Designing a minibinder for a Myroides immunity protein

The target is the Immunity protein 30 domain-containing protein from Myroides.

Target sequence: MKTTEDLALQLFTTRLMTSEEEVEQFEEALALLYQQEKIEHLPLFLSVLDDRTEQEEVMYGVLHAIESYASTLGFSKYIELILAAMDSFQEQAEEWKELIFLRMINSEACFDDLLRLVSQQHKEELKEELRLIFLRIIQRNEAKFGSSCRLLLSALDHSN

Starting binder: MKLTKEEYQELFRRSRRLYKEGDMEELKKVLRYIKKNISAEDFKEAFYYFFGGPFSEEILKEV

Backbone model:
Amino acid sequence: MKTTEDLALQLFTTRLMTSEEEVEQFEEALALLYQQEKIEHLPLFLSVLDDRTEQEEVMYGVLHAIESYASTLGFSKYIELILAAMDSFQEQAEEWKELIFLRMINSEACFDDLLRLVSQQHKEELKEELRLIFLRIIQRNEAKFGSSCRLLLSALDHSN
Amino acid sequence: MKLTKEEYQELFRRSRRLYKEGDMEELKKVLRYIKKNISAEDFKEAFYYFFGGPFSEEILKEV
């Protein structure tokens, strides 16, 4: 029987999915960890995201596992946990990290919680990281994201 | 009017890109086209496979 630590290692080491065997091992570990429904697995799932993966469609399974915590915990607690675990993302996960925030911004039900929690951040390093994420989202489509992201940027500046 | 599995999966991949680009009107058009051309069961299964649950439910309501 594989432990949580064994499954986490299996998931991480196969995340680039460069062979059929790695895809199978990745999917196995993801399914087994996900079905345990443990809140403490959230940082682990964040750490597995990687922009370099050869199997983007399979990696979306990790994104969905991460976002399922919003269903069980509510948006406010979910956002709080993501912000607390920002250091769990690999350097090579910038596009996945951006997508996580973009999906929150696109949710009418989630946006007010996001805005409030962003306004409560006091760590300058985190605030600068968030600022860069929001600016990149504006660059994707200013007409769609500009208004929301400028509110978020203003909240970051005010929380100074 | 029927789409093969390969055809609607490719349209769903295009939908993911439209979502990331913020082109929500074209996204909904593509999703409505798929919905009209495959079974309701296949559409629901594929939608959750490609988009997941909590942040995408709002899209599903408009399609």
């Amino acid at each position: 029987m594989k432990t949580t630590e064994d499954l986490a290692l299996q998931l991480f080491t196969t995340r680039l999915m460069t062979s059929e065997e790695e895809v199978e091992q990745f999917e196995e570990a993801l399914a087994l960890l996900y079905q345990q429904e443990k809140i403490e697995h959230l940082p682990l799932f964040l750490s597995v995201l990687d922009d370099r993966t050869e199997q983007e469609e399979v990696m979306y399974g990790v994104l969905h596992a991460i976002e399922s915590y919003a269903s069980t915990l509510g948006f406010s607690k979910y956002i709080e946990l993501i912000l607390a675990a920002m250091d769990s993302f690999q350097e090579q996960a910038e596009e996945w990290k951006e997508l996580i925030f973009l999906r929150m911004i696109n949710s009418e039900a989630c946006f007010d919680d996001l805005l409030r929690l962003v306004s409560q951040q006091h760590k300058e390093e985190l605030k600068e990281e968030l600022r860069l994420i929001f600016l990149r989202i504006i660059q994707r489509n200013e007409a769609k994201f500009g208004s929301s992201c400028r509110l978020l940027l203003s909240a970051l500046d005010h929380s100074n | 009017m029927k789409l093969t599995k390969e055809e609607y999966q490719e349209l769903f991949r295009r939908s993911r890109r439209l979502y990331k680009e913020g082109d929500m009107e074209e996204l909904k058009k593509v999703l409505r086209y798929i919905k009209k051309n495959i079974s309701a069961e296949d559409f629901k299964e594929a939608f959750y496979y490609f988009f997941g649950g909590p942040f995408s439910e709002e899209i599903l309501k408009e399609v």

Nothing here was measured in a lab; all structures and binding effects are computational predictions.

1. Does R16H/Y48I/S56G compromise binding relative to the incumbent, the best design so far? Prediction: yes, it does. In the binder's first helix, H16 keeps the packing R16 had against target Y60 and adds a hydrogen bond. Binder positions 48 and 56 were marginal contacts to begin with. Elsewhere, binder F51 loses its backbone hydrogen bond to target R103, which may contribute, but no single mutation can be blamed. The starting design stays.

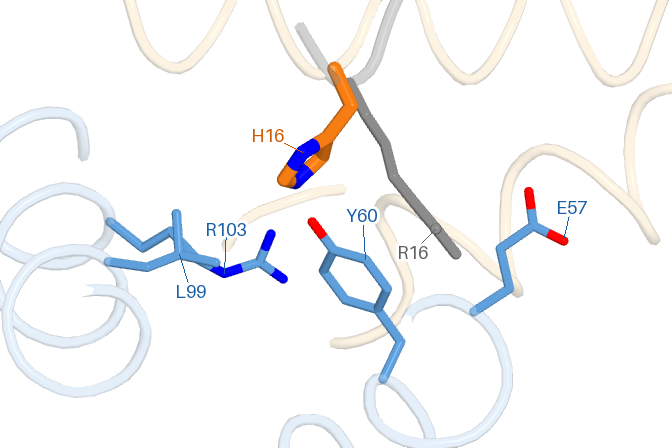
R16H beside target E57, Y60, L99 and R103, with the old side chain in gray, the new one in orange and target residues in blue. Each close-up shows one of several predicted models, with close polar atoms joined by dashes; the text counts only contacts that most of the models share.

2. What is the expected binding outcome of E21D/G53A? Prediction: probably improved binding. Binder E21, in helix 1, made a backbone hydrogen bond to target N141. The shorter D21 keeps it and adds a salt bridge to target R140. In the binder's loop, A53 just grazes target E67, S68 and S71, where glycine had no steady contact. The new charge pair is a plausible source of the gain, though neither mutation is tested alone. This variant becomes the incumbent.

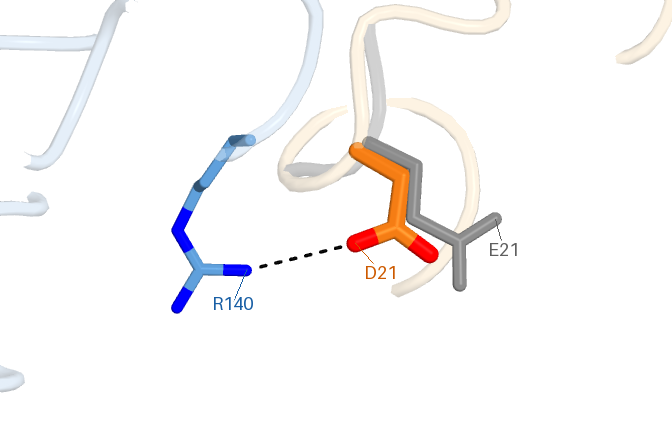
E21D shown with target R140.

3. Is Y49I/P54A/S56V harmful or helpful to the complex? Prediction: very harmful. The variant cannot be placed on the target with confidence, so only the old contacts can guide us. In the incumbent, Y49 in helix 3 packs against and hydrogen-bonds to target E57, loop residue P54 rests on target A70 and F75, and S56 hydrogen-bonds to target R103. The new side chains cannot form hydrogen bonds, and alanine lacks proline's rigidity, so several supports may go at once.

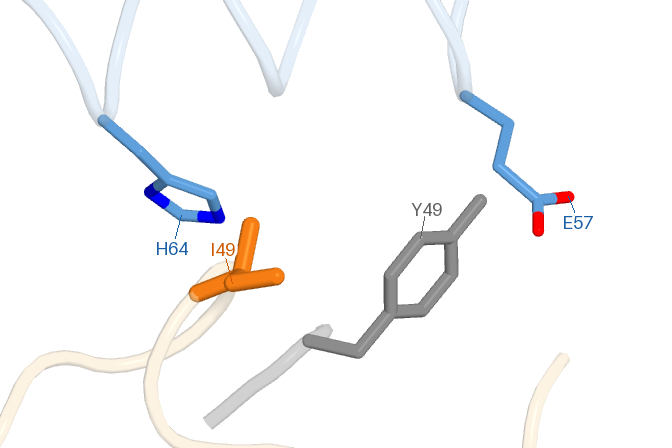
Y49I near target E57 and H64, with the variant laid onto the earlier design's pose.

4. Does R13H/F50W compromise binding relative to the incumbent? Prediction: yes, severely. Binder R13, in helix 1, formed a salt bridge with target E57, while the shorter, mostly neutral histidine makes no lasting contact. At binder position 50, tryptophan packs against that glutamate, which phenylalanine only brushed, and neighboring Y49 stops packing there. Losing the charge pair or crowding the site with a larger ring could each be responsible.

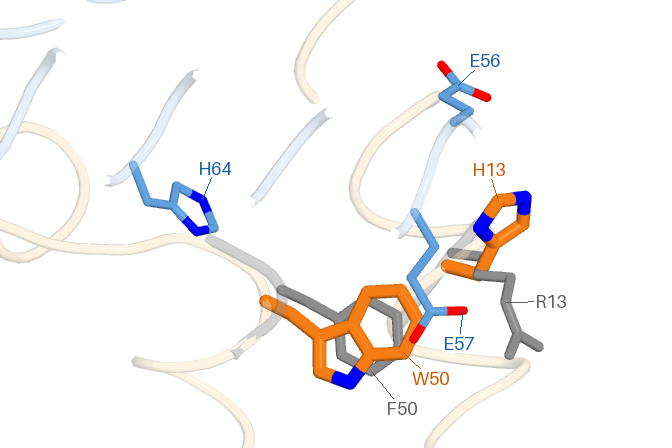
F50W and R13H with target E56, E57 and H64.

5. What is the expected binding outcome of K20P/Y48K/P54F? Prediction: probably much weaker binding. No reliable pose emerges. Binder K20 lay against target R140, Y48 hardly reached target H64, and P54 sat on target A70 and F75. Proline at 20 could disrupt helix 1, and a bulky phenylalanine at 54 could reshape the loop, but both are inferences from general chemistry.

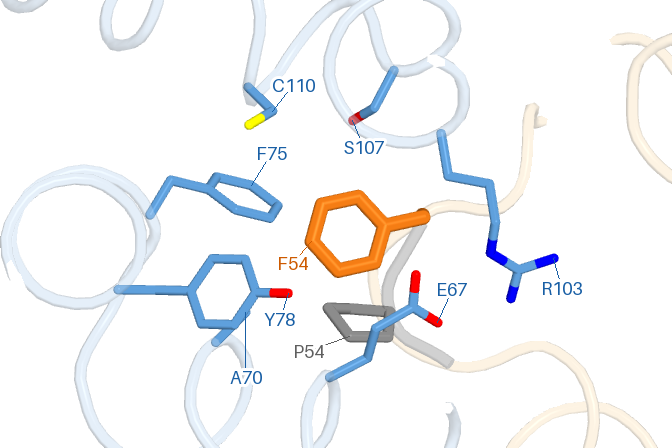
P54F among target residues including E67, A70, F75 and Y78.

6. Is R13P/S56F harmful or helpful to the complex? Prediction: strongly harmful. Binder P13 gives up the salt bridge to target E57, and F56, in helix 4, replaces serine's hydrogen bond to target R103 with packing. Binder R16 picks up a salt bridge to target E57, but binder Y49 loses its grip on that residue, and binder E58 loses its side-chain hydrogen bond to target S107. A proline within helix 1 is a reasonable suspect, although the phenylalanine may share the blame.

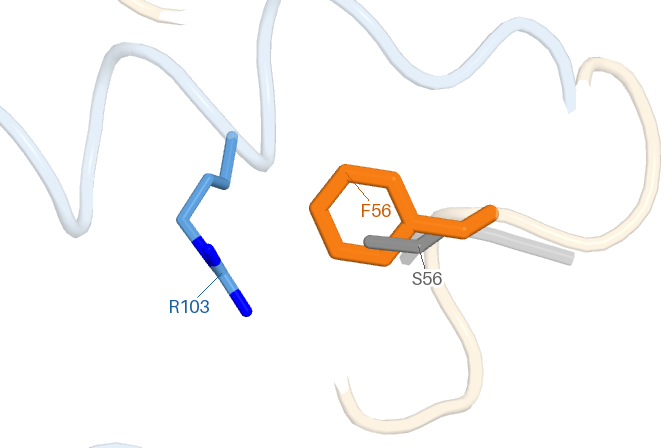
S56F next to target R103.

7. Does D21Q/F55W compromise binding relative to the incumbent? Prediction: yes, it weakens it. Neutral Q21 keeps the binder's backbone hydrogen bond to target N141 but loses the salt bridge to R140. Binder F55, in the loop, nestles among target E67, A70, F75, Y78, R103, M104 and C110. Tryptophan occupies much the same pocket, trading A70 for S107 and adding a hydrogen bond to E67. The decline fits a useful role for the acid at 21, though the larger ring could also carry a cost.

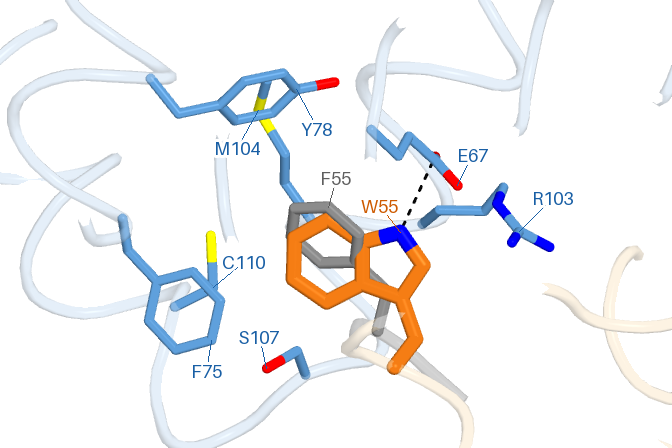
F55W surrounded by target E67, F75, Y78, R103, M104, S107 and C110.

8. What is the expected binding outcome of F51D/A53L/E58V? Prediction: probably greatly diminished binding. Binder E58, in helix 4, hydrogen-bonded to target S107 and to the backbone of target E108 and A109. Valine cannot accept those bonds and loses contact. Binder D51 makes its backbone hydrogen bond to target H64 instead of R103, while L53 still only skims the surface. The lost glutamate network looks costly, but its effect is entangled with the other mutations.

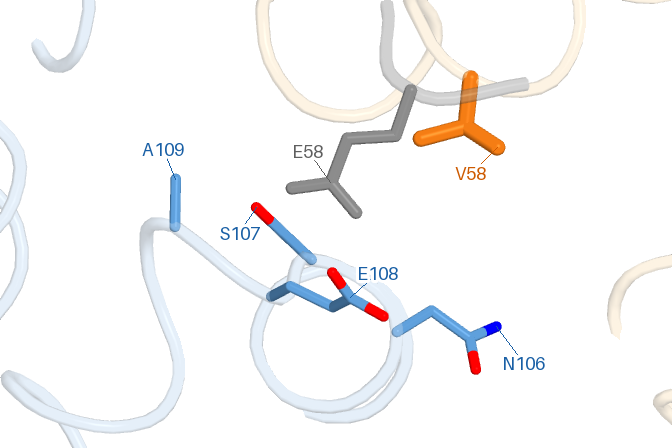
E58V opposite target N106, S107, E108 and A109.

9. Is K20M/F51L/P54E harmful or helpful to the complex? Prediction: harmful, by a wide margin. Binder M20 removes a positive charge from beside target R140 and packs on both R140 and L99. Binder L51 preserves the backbone hydrogen bond to target R103. In the loop, E54 leaves proline's nonpolar seat on target A70 and F75 and lies against E67 and S68. An acid next to an acid, in a less rigid loop, may outweigh any relief at position 20.

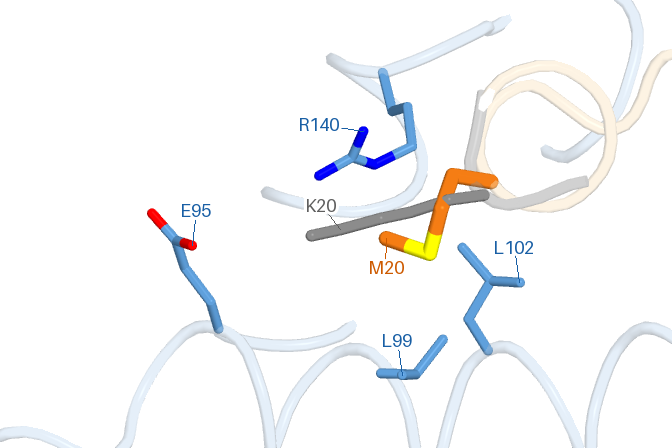
K20M with target E95, L99, L102 and R140.

10. Does Y19F compromise binding relative to the incumbent? Prediction: no, it roughly matches it. Binder Y19, in helix 1, packed against target L102, R103 and N106. Phenylalanine keeps that packing and also reaches L99. Some contacts shift elsewhere, with no clear net effect. Since this mutation comes alone, it suggests that the tyrosine hydroxyl is dispensable. The incumbent keeps Y19.

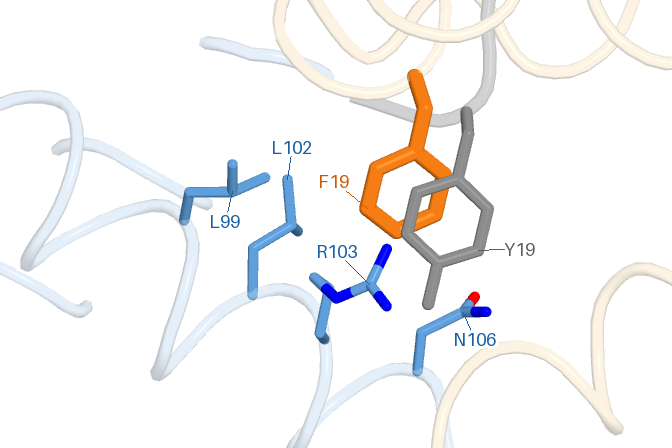
Y19F beside target L99, L102, R103 and N106.

11. What is the expected binding outcome of Y19V? Prediction: probably far weaker binding. Binder V19 makes a backbone hydrogen bond to target N106, but the side-chain packing on L102, R103 and N106 is gone. Set beside Y19F, this suggests that the position needs the reach and broad face of an aromatic ring. Valine's branched side chain is also less at home in a helix.

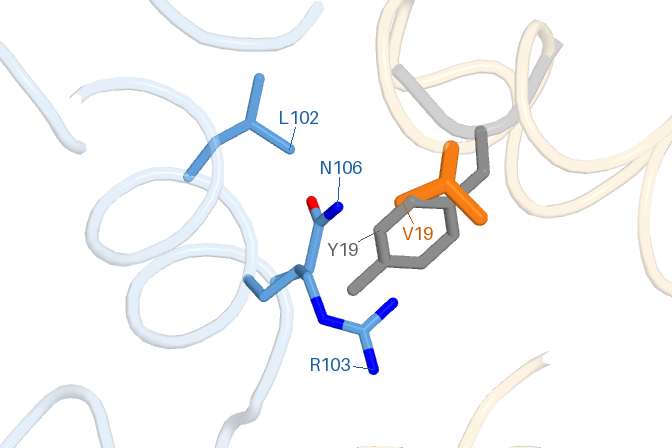
Y19V beside target L102, R103 and N106.

12. Is M24N/Y49W harmful or helpful to the complex? Prediction: harmful. Binder M24, in helix 2, packed against target K144, which the shorter asparagine scarcely reaches. Binder W49 loses tyrosine's hydrogen bond and packing with target E57, along with the backbone hydrogen bond to target H64. Both positions give up contact, so either could account for the decline.

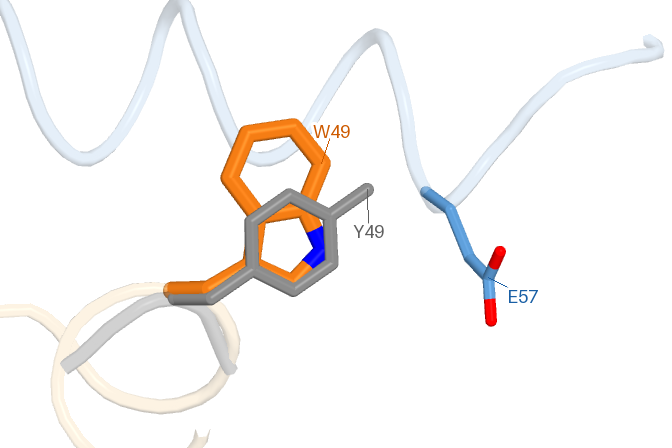
Y49W shown with target E57.

13. Does R16F compromise binding relative to the incumbent? Prediction: no, the two are about level. Binder F16 packs on target Y60 as arginine did and extends to target L99, while binder Y19 stops packing on target N106. Position 16 seems able to cover Y60 with either a long side chain or a ring, and its charge appears unnecessary in this setting. R16 is retained.

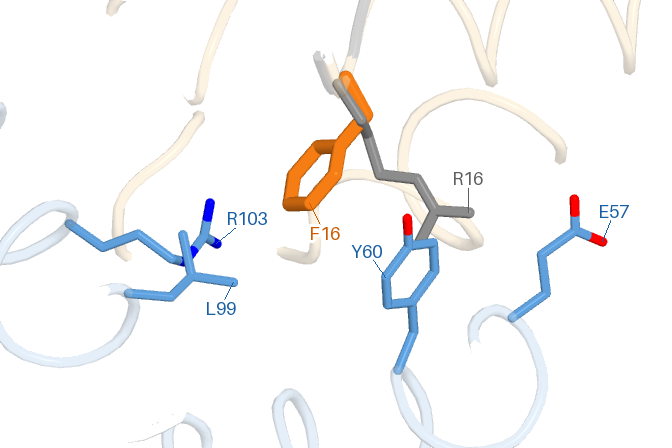
R16F with target E57, Y60, L99 and R103.

14. What is the expected binding outcome of F51H/F55Q/E58M? Prediction: probably sharply diminished binding. The modelled complex is too uncertain for new contacts to be read. Glutamine removes the ring that binder F55 placed in the pocket around target F75, Y78 and M104. Methionine removes the carboxylate that binder E58 offered to target S107 and the adjoining backbone. Disturbing both apparent anchors could explain the result, with an unknown contribution from F51H.

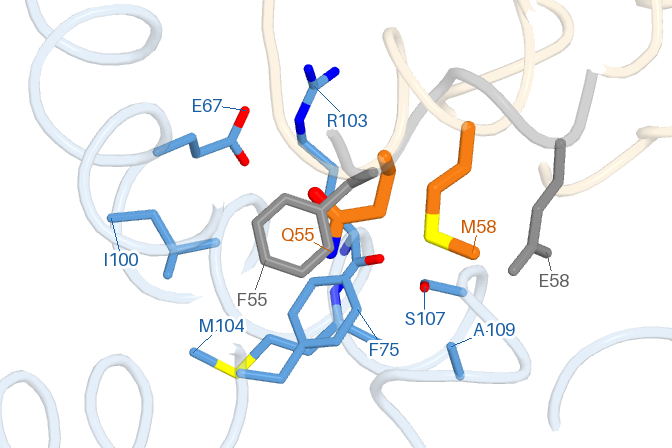
F55Q and E58M with target residues including F75, M104, S107 and A109.

15. Is M24D harmful or helpful to the complex? Prediction: helpful. Binder D24 packs against target K144, as methionine did, and adds a salt bridge to it. This is the only mutation, so the gain belongs to it. The similarly sized but neutral asparagine in variant 12 hardly met K144, which points to charge as the reason. This variant takes over as the incumbent.

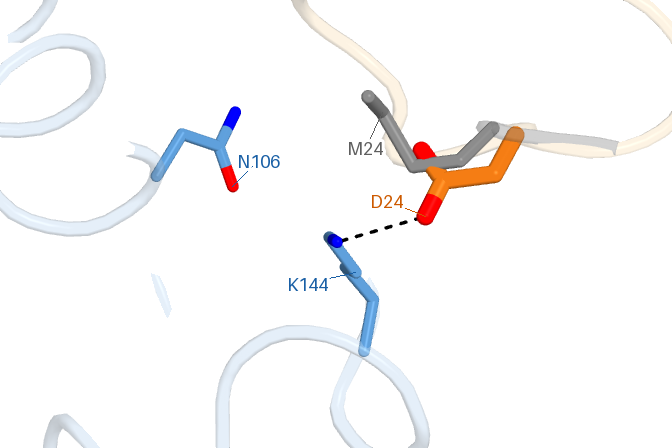
M24D near target N106 and K144.

16. Does Q9E/K20E/S56G compromise binding relative to the incumbent? Prediction: no, it's an improvement. Binder K20 sat close to the like charge of target R140. E20 instead forms a salt bridge with target R103, hydrogen-bonds to and packs on Y60, and keeps the packing on L99. Binder position 9 has no steady contact before or after, and G56 drops serine's hydrogen bond to R103. Binder R16 takes over the salt bridge to target E57 from R13, and binder Y19 no longer packs on target L102 or R103. The charge reversal at 20 is the likeliest benefit, although it is never isolated. All three mutations are kept.

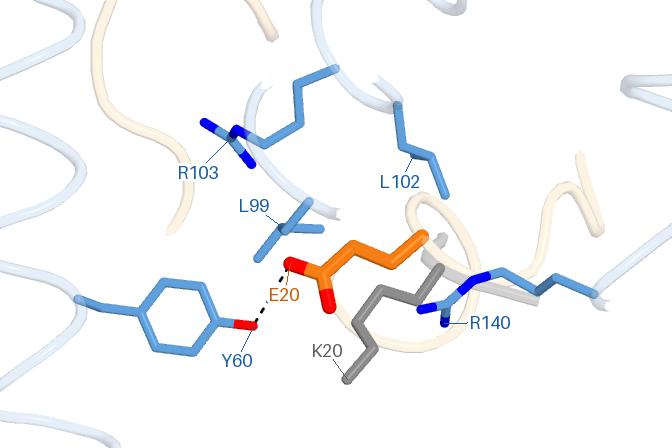
K20E among target Y60, L99, L102, R103 and R140.

The best design overall is variant 16, which carries Q9E/K20E/E21D/M24D/G53A/S56G. It has a confidently modelled interface and is predicted to bind far better than the starting design.

Final binder: MKLTKEEYEELFRRSRRLYEDGDDEELKKVLRYIKKNISAEDFKEAFYYFFGAPFGEEILKEV

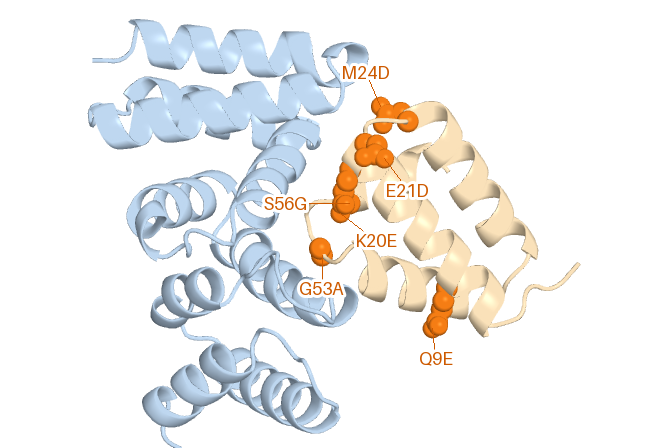
The whole final complex, with the target in pale blue, the binder in pale orange and side chains that differ from the start as orange spheres.

So what does this target want? The predictions favor acids at binder positions 20, 21 and 24, facing the target's basic R103, R140 and K144. The evidence is cleanest for D24. They also favor an aromatic ring at binder position 19, either tyrosine or phenylalanine. Position 16 accepts arginine or phenylalanine against target Y60, and in the final design its arginine also pairs with target E57.

Toward the binder's other end, the predictions favor keeping P54 on target A70 and F75, F55 in the largely nonpolar pocket around target F75, Y78 and M104, and E58 against target S107 and the backbone that follows it. Binder F50 and F51 add backbone hydrogen bonds to target H64 and R103. Every variant that altered these positions fared worse, though always with other mutations present.

The clearest thing to avoid is shrinking binder position 19 to valine. With less certainty, the predictions also argue against prolines within helix 1, replacing Y49, removing the charge at 21, and swapping the pocket-filling ring at 55 for a polar side chain.